Scientist: The target is Darcynin 1, from the Terrabacteria group: MSSPPPPPPVEPAPALTVLLLYTVTPAWLSLSREERRQVEQATLRPLLSRWAPGVRARLYDAEAFTARCSDFAVLEASDLLQFSFFYEALRDTALFTVPYLVVNDLIVGLENGFRHYERQDGLE

The starting nanobody is: QVQLVETGGGLVQPGGSLRLSCTASGFISENNIMTWYRQAPGKQRELVAVIFLSGSYTNYTDSVRGRFTISRDNTKNMVYLQMNSLKPEDTAVYYCNVMMIQSWGQGTQVTVSS

Predicted starting complex, target first:
């Protein structure tokens, strides 16, 4: 007698990827490295911890490579509503209210969204 | 600079319906997340509904799921919130927003009262 094995890991829903392009402000630039670390620890870090593992972020310094932004973030989330709660909380922090950054662009994509539709309809 | 204007609020009895409209004054790409929020007196603003990809994906906070429907008409730069089976706890000022915009409009008052 045996119970059925657990279903295999399933990734049926597309992941949400957000590209957040932003430029740090003069207020941010006037901070020391230690002050910047303290701001991150008071704002971004607690939010990522609170919403983990449902929201993950990687941050990139882009200033040397483009004029469109000074930095960008790649945010991964498995759920649109969960990301929306995270982002609303982020907008209420000093990062946005001082502000220490200004959003240049926000681009949202659904991983494999068209492939999911195509497989349901038999299209590839 | 894009501005959003909320309309359609009013006074309604419990169990009633209202349809809120959000009109944008400029271009908003279909790849943005558009949202409805609400704020009751003495409470923090809370998320109500979100929509993505011209209506392909929607979601709702638990307290309104099954009663509210968010939709978008890209040809008119409009977002709607259809609110059915309204309850007194839905009383609030309702705001629409697009995530790349860092400012808020005036909102529209919804009052559900017997």
């Amino acid at each position: 007698m045996s119970s059925p094995p657990p279903p295999p890991p399933v990734e049926p829903a597309p992941a949400l990827t957000v590209l957040l392009l932003y430029t740090v402000t003069p207020a941010w630039l006037s901070l020391s490295r230690e002050e910047r670390r303290q701001v991150e620890q008071a704002t971004l870090r607690p939010l990522l911890s609170r919403w983990a593992p449902g929201v993950r972020a990687r941050l990139y310094d882009a200033e040397a490579f483009t004029a469109r932004c000074s930095d960008f973030a790649v945010l991964e989330a498995s759920d649109l509503l969960q990301f929306s709660f995270f982002y609303e909380a982020l907008r209420d922090t000093a990062l946005f209210t001082v502000p220490y950054l200004v959003v240049n662009d926000l681009i949202v994509g659904l991983e494999n969204g068209f492939r999911h539709y195509e497989r349901q309809d038999g299209l590839e | 600079q894009v501005q959003l204007v909320e309309t359609g609020g009013g006074l309604v009895q419990p169990g009633g319906s209202l349809r809120l409209s959000c009109t944008a004054s400029g271009f908003i790409s279909e790849n943005n997340i558009m949202t409805w929020y609400r704020q009751a007196p003495g409470k923090q603003r809370e998320l109500v509904a979100v929509i993505f990809l011209s209506g392909s994906y929607t979601n709702y906070t638990d307290s309104v799921r099954g009663r509210f429907t968010i939709s978008r008409d890209n040809t008119k730069n409009m977002v709607y919130l259809q609110m059915n089976s309204l309850k007194p706890e839905d009383t609030a000022v309702y705001y629409c927003n697009v995530m790349m915009i860092q400012s808020w409009g005036q909102g529209t008052q919804v009052t559900v009262s017997s």

All structures and binding outcomes here are predicted by computation, not measured.

Numbering each chain sequentially, what do the binder changes p.Ile33Gln and p.Leu53Phe do?

Colleague: The calculation disfavors this mutant, so the starting design remains the baseline. Binder Ile33 rests against target Leu80, Phe83 and Val108, and binder Leu53 against target Leu110. The mutant cannot be placed reliably. Polar glutamine may suit that greasy patch poorly, but either change could be responsible.

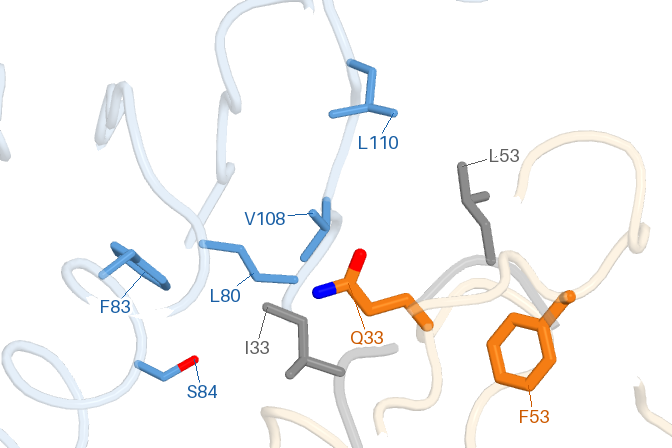
Changes p.Ile33Gln and p.Leu53Phe near target Leu80, Phe83, Val108 and Leu110, with old side chains gray, new ones orange and target residues blue. Dashes in these pictures mark polar contacts in a single prediction; the discussion ignores those that don't recur across predictions.

Scientist: What about p.Asn32Gln with p.Gly55Phe?

Colleague: The modelled interface improves, and this becomes the baseline. In CDR1, Asn32 only grazes target Leu106, whereas the longer glutamine hydrogen-bonds to its backbone. In CDR2, Gly55 has no stable partner, but phenylalanine lays a ring against target Leu110 and Tyr117. Binder Asn31 also gains a hydrogen bond to the target's Val108 backbone. Both changes plausibly help by extending the binder's reach.

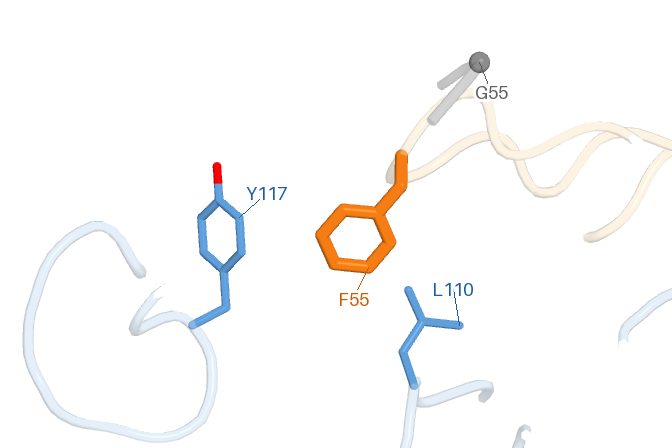
Change p.Gly55Phe beside target Leu110 and Tyr117, with the old binder laid onto the new pose.

Scientist: And p.Tyr57Ile with p.Met100Leu?

Colleague: That mutant is superior by the score, so both carry forward. Position 57 keeps target Pro14 and trades Leu80 for Leu110. In CDR3, Leu100 settles against target Asp105 and Leu106, which methionine only brushes. Closer packing may outweigh the loss of binder Gln32's hydrogen bond.

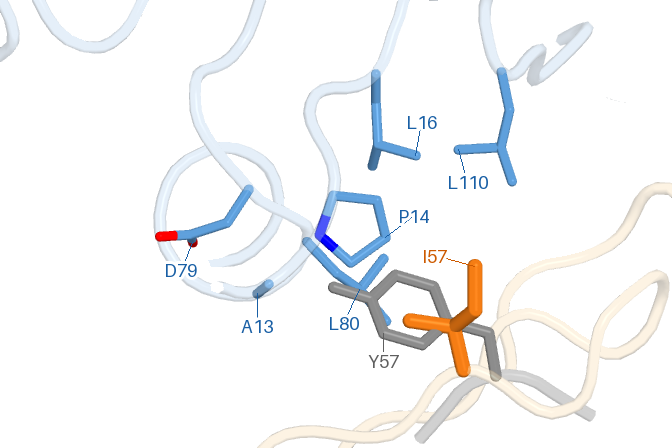
Change p.Tyr57Ile near target Pro14, Leu80 and Leu110.

Scientist: How do p.Ile51Phe and p.Phe55Gly fare?

Colleague: The modelled interface deteriorates, and neither is kept. Either residue at 51 hardly reaches target Leu80. Glycine at 55 gives up the ring's contacts with target Leu110, Gly113 and Tyr117, and binder Asn31 loses its hydrogen bond and packing. Binder Leu47 gains contacts, but apparently not enough to offset the missing ring.

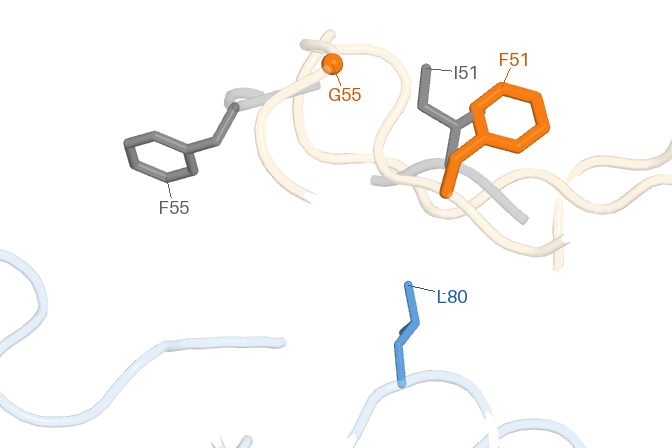
Changes p.Phe55Gly and p.Ile51Phe with target Leu80, the old binder laid onto the new pose.

Scientist: What happens with p.Thr58Ser, p.Leu100Met and p.Gln102Met?

Colleague: The mutant is about level by the score, so the baseline stands. Ser58 skims target Leu80, Met100 adds target Val103, and Met102 adds target Phe96 while retaining Arg91. These extra contacts bring no clear predicted benefit.

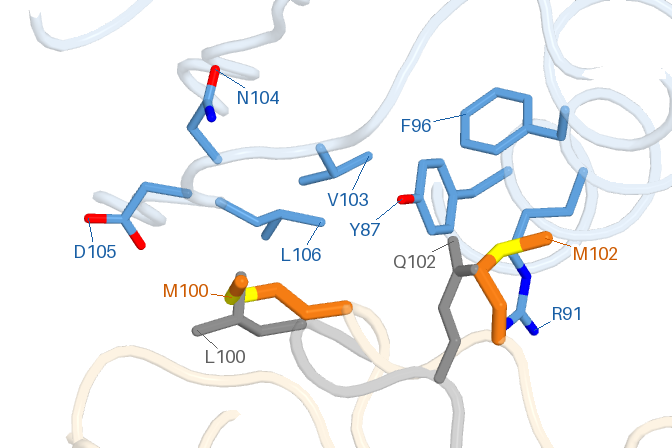
Changes p.Leu100Met and p.Gln102Met near target Arg91, Phe96, Val103, Asp105 and Leu106.

Scientist: Suppose we combine p.Ile33Val, p.Val50Ile, p.Phe52His and p.Leu100Ser?

Colleague: The calculation strongly disfavors that, and all four are dropped. In the baseline, binder Ile33, Val50 and Phe52 gather around target Leu80, while Leu100 covers target Asp105 and Leu106. No dependable binding arrangement emerges for the mutant. Lost hydrophobic surface is a possible cause, though no single change can be blamed.

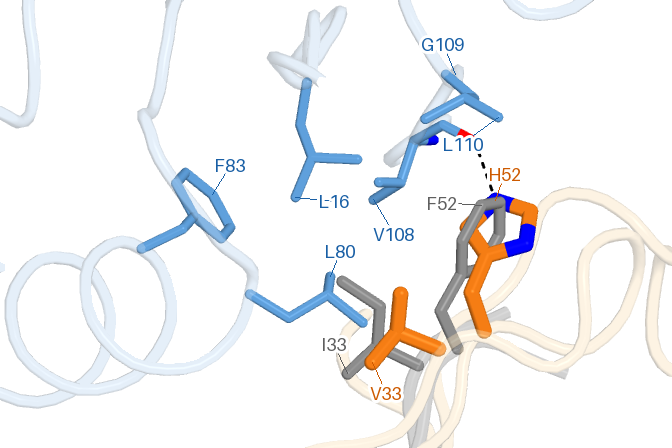
Changes p.Ile33Val and p.Phe52His near target Leu80, Phe83 and Val108.

Scientist: What of p.Phe52Asn, p.Ile57Leu and p.Leu100Met?

Colleague: This set is favored by the calculation and becomes the baseline. Asn52 only grazes target Leu80 and Val108, where phenylalanine packs, and Leu57 keeps target Pro14 but loses Leu110. Met100 trades target Leu106 for Val103. Meanwhile, binder Gln32 regains its bond to the target backbone, Phe55 reaches target Val108, and Leu47 meets target Phe85. A smaller residue at 52 may let its neighbours settle, although its effect is not isolated.

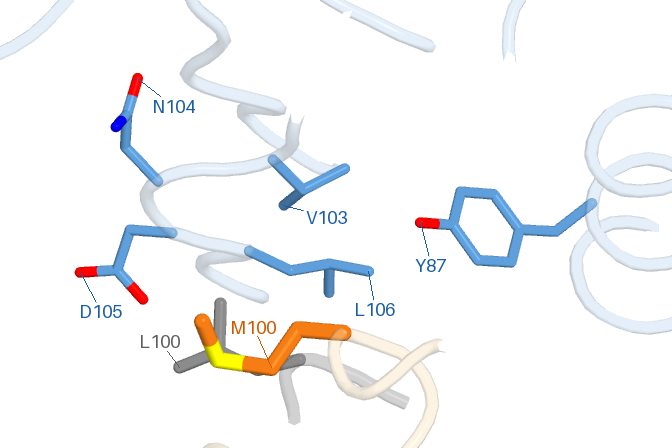
Change p.Leu100Met beside target Val103, Asn104, Asp105 and Leu106.

Scientist: How about p.Asn52Glu, p.Ser54Gly, p.Leu57Ile and p.Met99Leu?

Colleague: By the score it is inferior, so the baseline holds. Glu52 sits closer against target Leu80 and Val108, Ile57 adds target Leu110, and position 54 stays out of contact. However, Leu99 loses methionine's contact with target Ser84 and its backbone hydrogen bond to target Arg91. Binder Gln32's bond goes too. Those losses, or a charge against hydrophobic residues, could explain it.

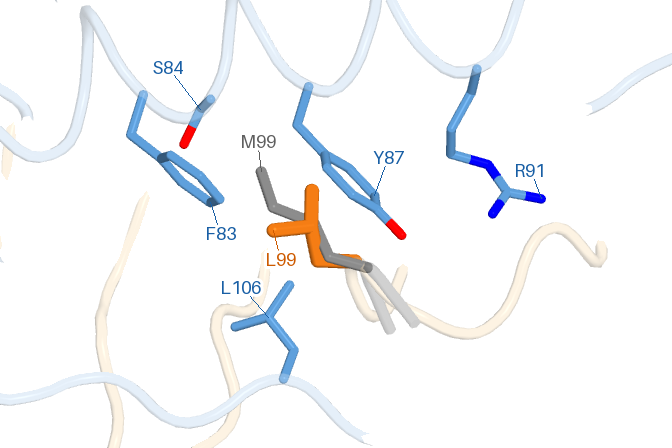
Change p.Met99Leu near target Phe83, Ser84, Tyr87 and Arg91.

Scientist: And p.Leu53Ala, p.Thr58Ser, p.Ile101His and p.Gln102Met together?

Colleague: They improve the modelled interface, giving a new baseline. Positions 53 and 58 have no steady partner before or after, and 101 keeps its backbone bond to target Arg91. Met102 lies against target Arg91 and Phe96, whereas glutamine meets only Phe96. Binder Gln32 gains a hydrogen bond to target Asp105, though binder Asn97 loses its bond to Arg91. Flexible methionine suits an aromatic ring and arginine's hydrocarbon stem, but it also appears in the earlier level mutant, so the benefit may depend on the combination.

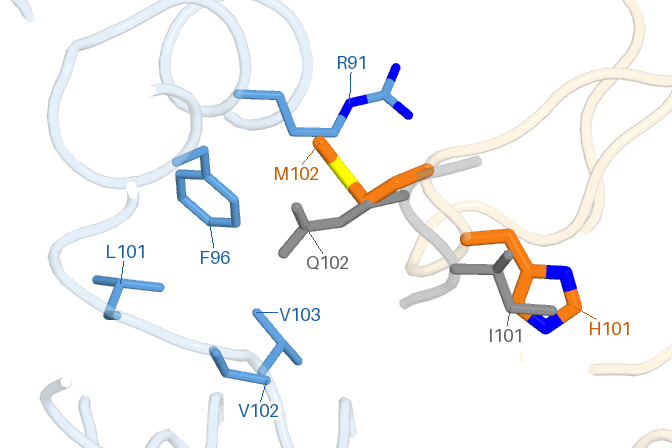
Changes p.Gln102Met and p.Ile101His near target Arg91 and Phe96.

Scientist: What comes of p.Asn31Ser, p.Val50Ile, p.Leu57Phe and p.Asn59Gly?

Colleague: The mutant is far inferior by the score and is set aside. Baseline Asn31 bonds to target Val108, Val50 meets target Leu80, Asn59 meets target Leu81, and Leu57 makes only glancing contacts. The mutant's placement is uncertain, so I can only suggest that shortening 31 and 59 removes support while enlarging 50 and 57 causes crowding.

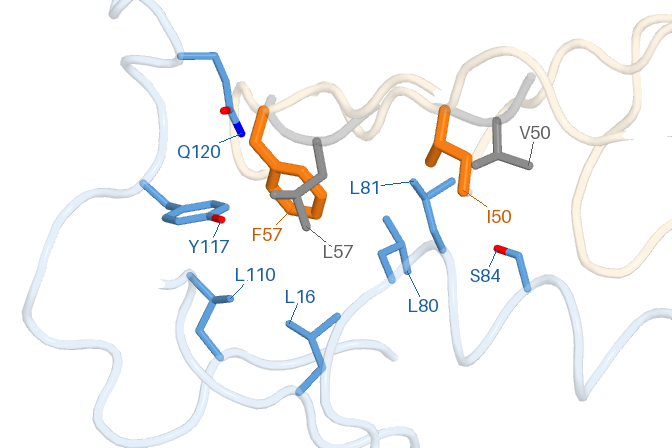
Changes p.Leu57Phe and p.Val50Ile near target Leu16, Leu80, Leu81 and Leu110.

Scientist: What do p.Ile33Leu and p.Met99Leu do?

Colleague: The modelled interface deteriorates sharply, so neither stays. Leu33 keeps target Phe83, Leu106 and Val108 but loses Leu80. Leu99 retains the packing against target Phe83, Ser84 and Tyr87, yet again lacks the backbone bond to Arg91. Both changes preserve hydrophobicity, which suggests that side-chain shape matters at one or both sites.

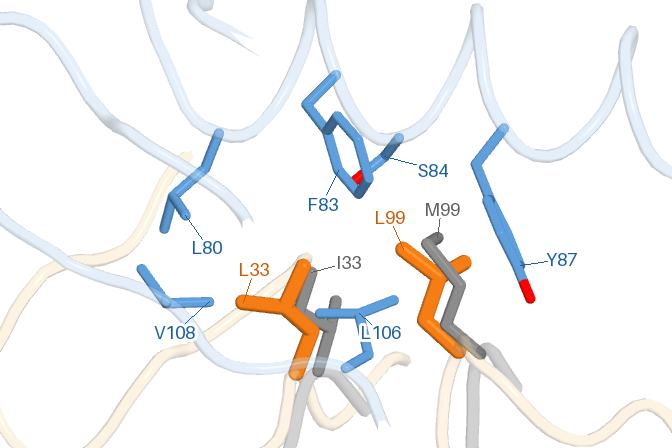
Changes p.Met99Leu and p.Ile33Leu near target Leu80, Phe83, Tyr87 and Val108.

Scientist: And p.Asn52His with p.Leu57Glu?

Colleague: That pair is heavily disfavored by the calculation and is discarded. Baseline Asn52 rests on target Val108, and Leu57 skirts target Leu16, Leu80 and Leu110. There is no trustworthy pose for the mutant. A carboxylate among those leucines may be costly, and histidine may also fit poorly.

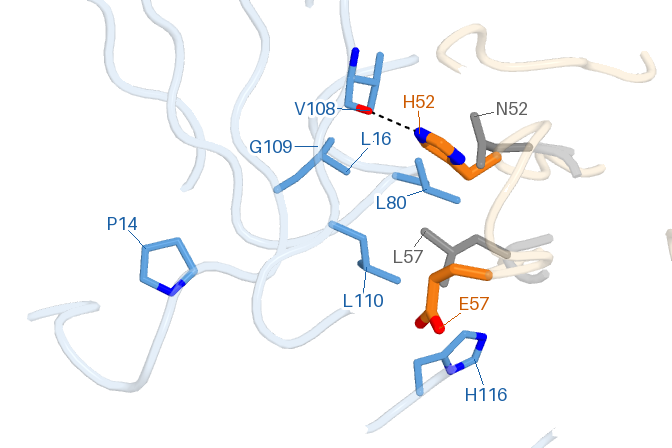
Changes p.Asn52His and p.Leu57Glu near target Leu16, Leu80, Val108 and Leu110.

Scientist: How does p.Phe55Tyr with p.Met100Tyr compare?

Colleague: It is much inferior by the score, leaving the baseline in place. Tyr55 preserves the packing on target Val108, Gly109 and Leu110, and adds a hydrogen bond to the Val108 backbone. Tyr100 keeps target Val103 but loses Asp105 and Leu106, and binder Met99 loses target Phe83. The contacts point toward the rigid ring at 100 as the problem, without proving it.

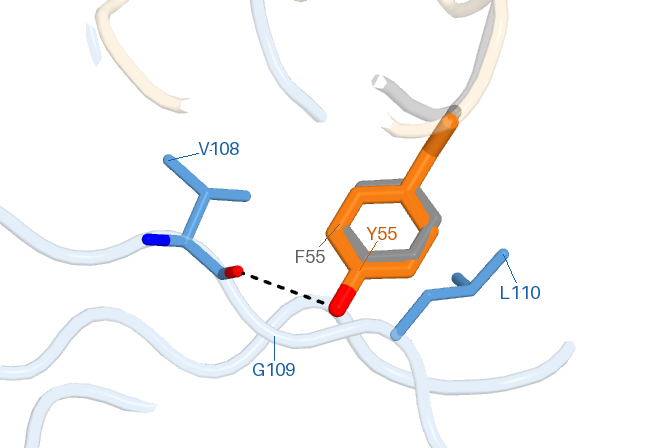
Change p.Phe55Tyr beside target Val108, Gly109 and Leu110.

Scientist: What about p.Gln32Glu and p.Asn59Ser?

Colleague: The calculation disfavors them, and they are not kept. Ser59 still touches target Leu81, but Glu32 loses glutamine's hydrogen bonds to target Asp105 and the Leu106 backbone. Glutamate lacks the amide's hydrogen-bond donor and may be repelled by the aspartate, making it the likelier cause.

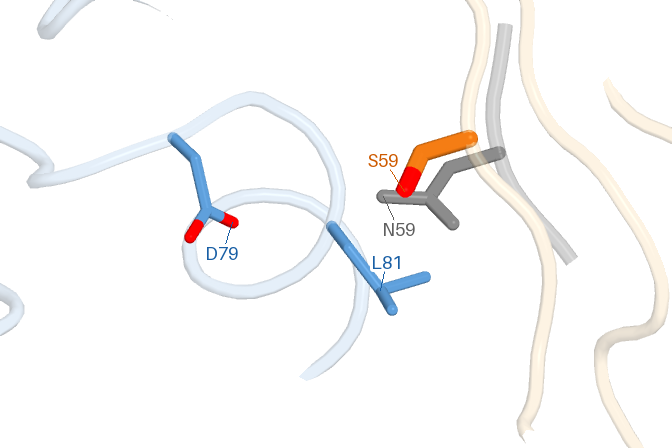
Change p.Asn59Ser beside target Asp79 and Leu81.

Scientist: What is the result of p.Asn52Glu with p.Met100Ser?

Colleague: The modelled interface deteriorates greatly, so the baseline is unchanged. Glu52 meets target Val108, as asparagine does. Ser100 scarcely reaches the target strand where methionine covers Val103, Asp105 and Leu106. Serine is probably too short and polar there, though the charge at 52 may contribute.

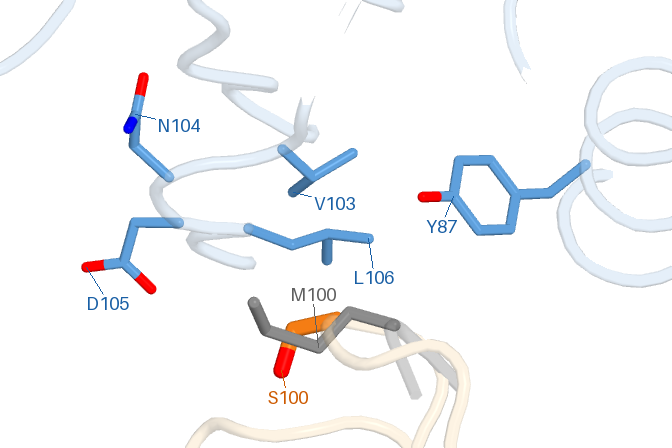
Change p.Met100Ser near target Val103, Asp105 and Leu106.

Scientist: Take p.Ile33Val, p.Leu57Val, p.Ser58Ala and p.Met102Gly. How do they fare?

Colleague: They are strongly disfavored by the calculation, and none carries forward. Val33 retains only target Leu80, giving up Phe83, Leu106 and Val108. Gly102 loses target Phe96 and just brushes Arg91. Positions 57 and 58 make little or no contact either way, so lost packing at 33 and 102 seems the best explanation.

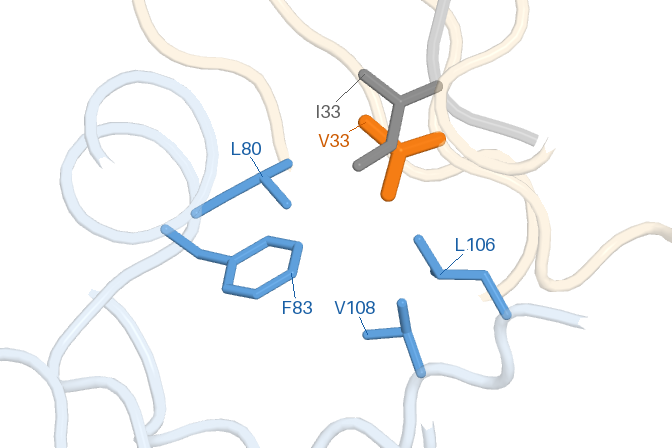
Change p.Ile33Val among target Leu80, Phe83, Leu106 and Val108.

Scientist: And p.Asn31Tyr with p.Ile51Leu?

Colleague: By the score, that mutant is far inferior, and the baseline remains. Position 51 stays at the fringe of target Leu80. Tyr31 loses asparagine's hydrogen bond to the target's Val108 backbone, and binder Gln32 loses its bond to target Asp105. A bulky ring probably cannot match the small amide's fit against this strand.

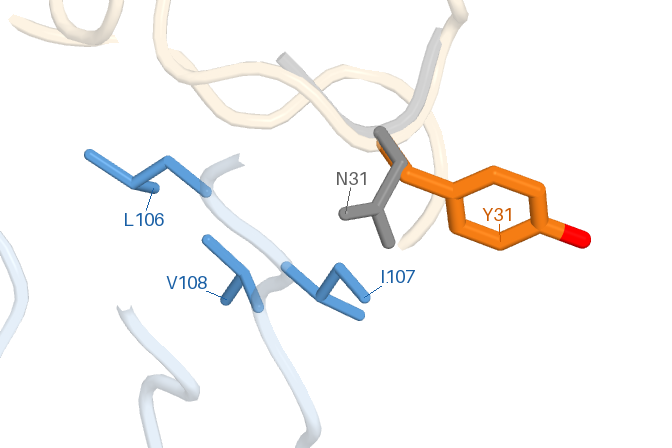
Change p.Asn31Tyr beside target Leu106, Ile107 and Val108.

Scientist: What about p.Asn31Leu with p.Leu57Ile?

Colleague: The modelled interface deteriorates markedly, so neither is adopted. Ile57 gains packing against target Pro14 and Leu80, but Leu31 loses the bond to target Val108, and binder Gln32 again lets go of target Asp105. Leucine is close to asparagine in size but its side chain cannot hydrogen-bond, suggesting that the amide itself matters.

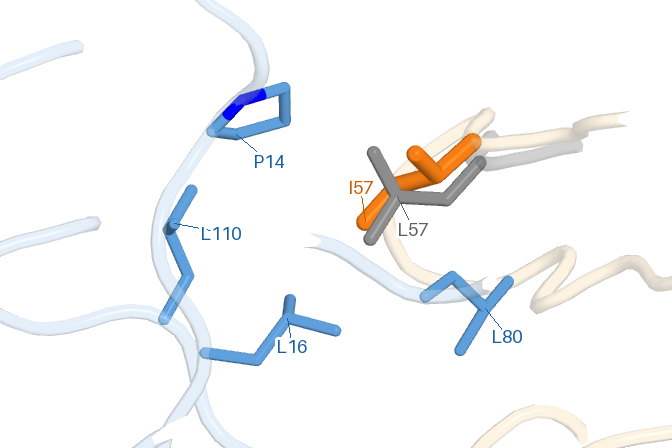
Change p.Leu57Ile near target Pro14, Leu16, Leu80 and Leu110.

Scientist: Which design comes out best overall?

Colleague: The current baseline, which is far superior to the start by the score and has a confidently predicted interface. It carries p.Asn32Gln, p.Phe52Asn, p.Leu53Ala, p.Gly55Phe, p.Tyr57Leu, p.Thr58Ser, p.Ile101His and p.Gln102Met.

Its sequence is: QVQLVETGGGLVQPGGSLRLSCTASGFISENQIMTWYRQAPGKQRELVAVINASFSLSNYTDSVRGRFTISRDNTKNMVYLQMNSLKPEDTAVYYCNVMMHMSWGQGTQVTVSS

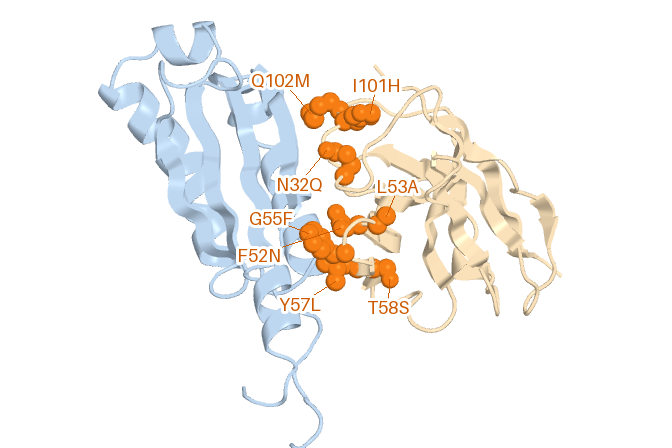
The whole final complex, with the target pale blue, the binder pale orange and side chains that differ from the start as orange spheres.

Scientist: So what does this target want from a binder?

Colleague: The predictions favor amides along the target's strand: binder Asn31 bonding to the Val108 backbone, and binder Gln32 to Asp105 and the Leu106 backbone. Beside them, they favor well-fitted hydrophobic side chains, with Ile33 spanning target Leu80, Phe83, Leu106 and Val108, and Phe55 covering target Val108 to Leu110.

In CDR3, they favor long, flexible, nonpolar side chains: Met99 on the target helix at Phe83, Ser84 and Tyr87, methionine or leucine at 100 against the target strand around Asp105, and Met102 on target Arg91 and Phe96. That arginine also hydrogen-bonds to binder Tyr37 and the binder backbone at 99 and 101.

The calculation disfavors mutants that replace the amides at 31 or 32 with hydrophobic or acidic groups, reshape 33 or 99, strip the side chain from 55 or 102, put glutamate at 52 or 57, or put serine or tyrosine at 100. Because every mutant combines changes, each of these preferences remains an inference.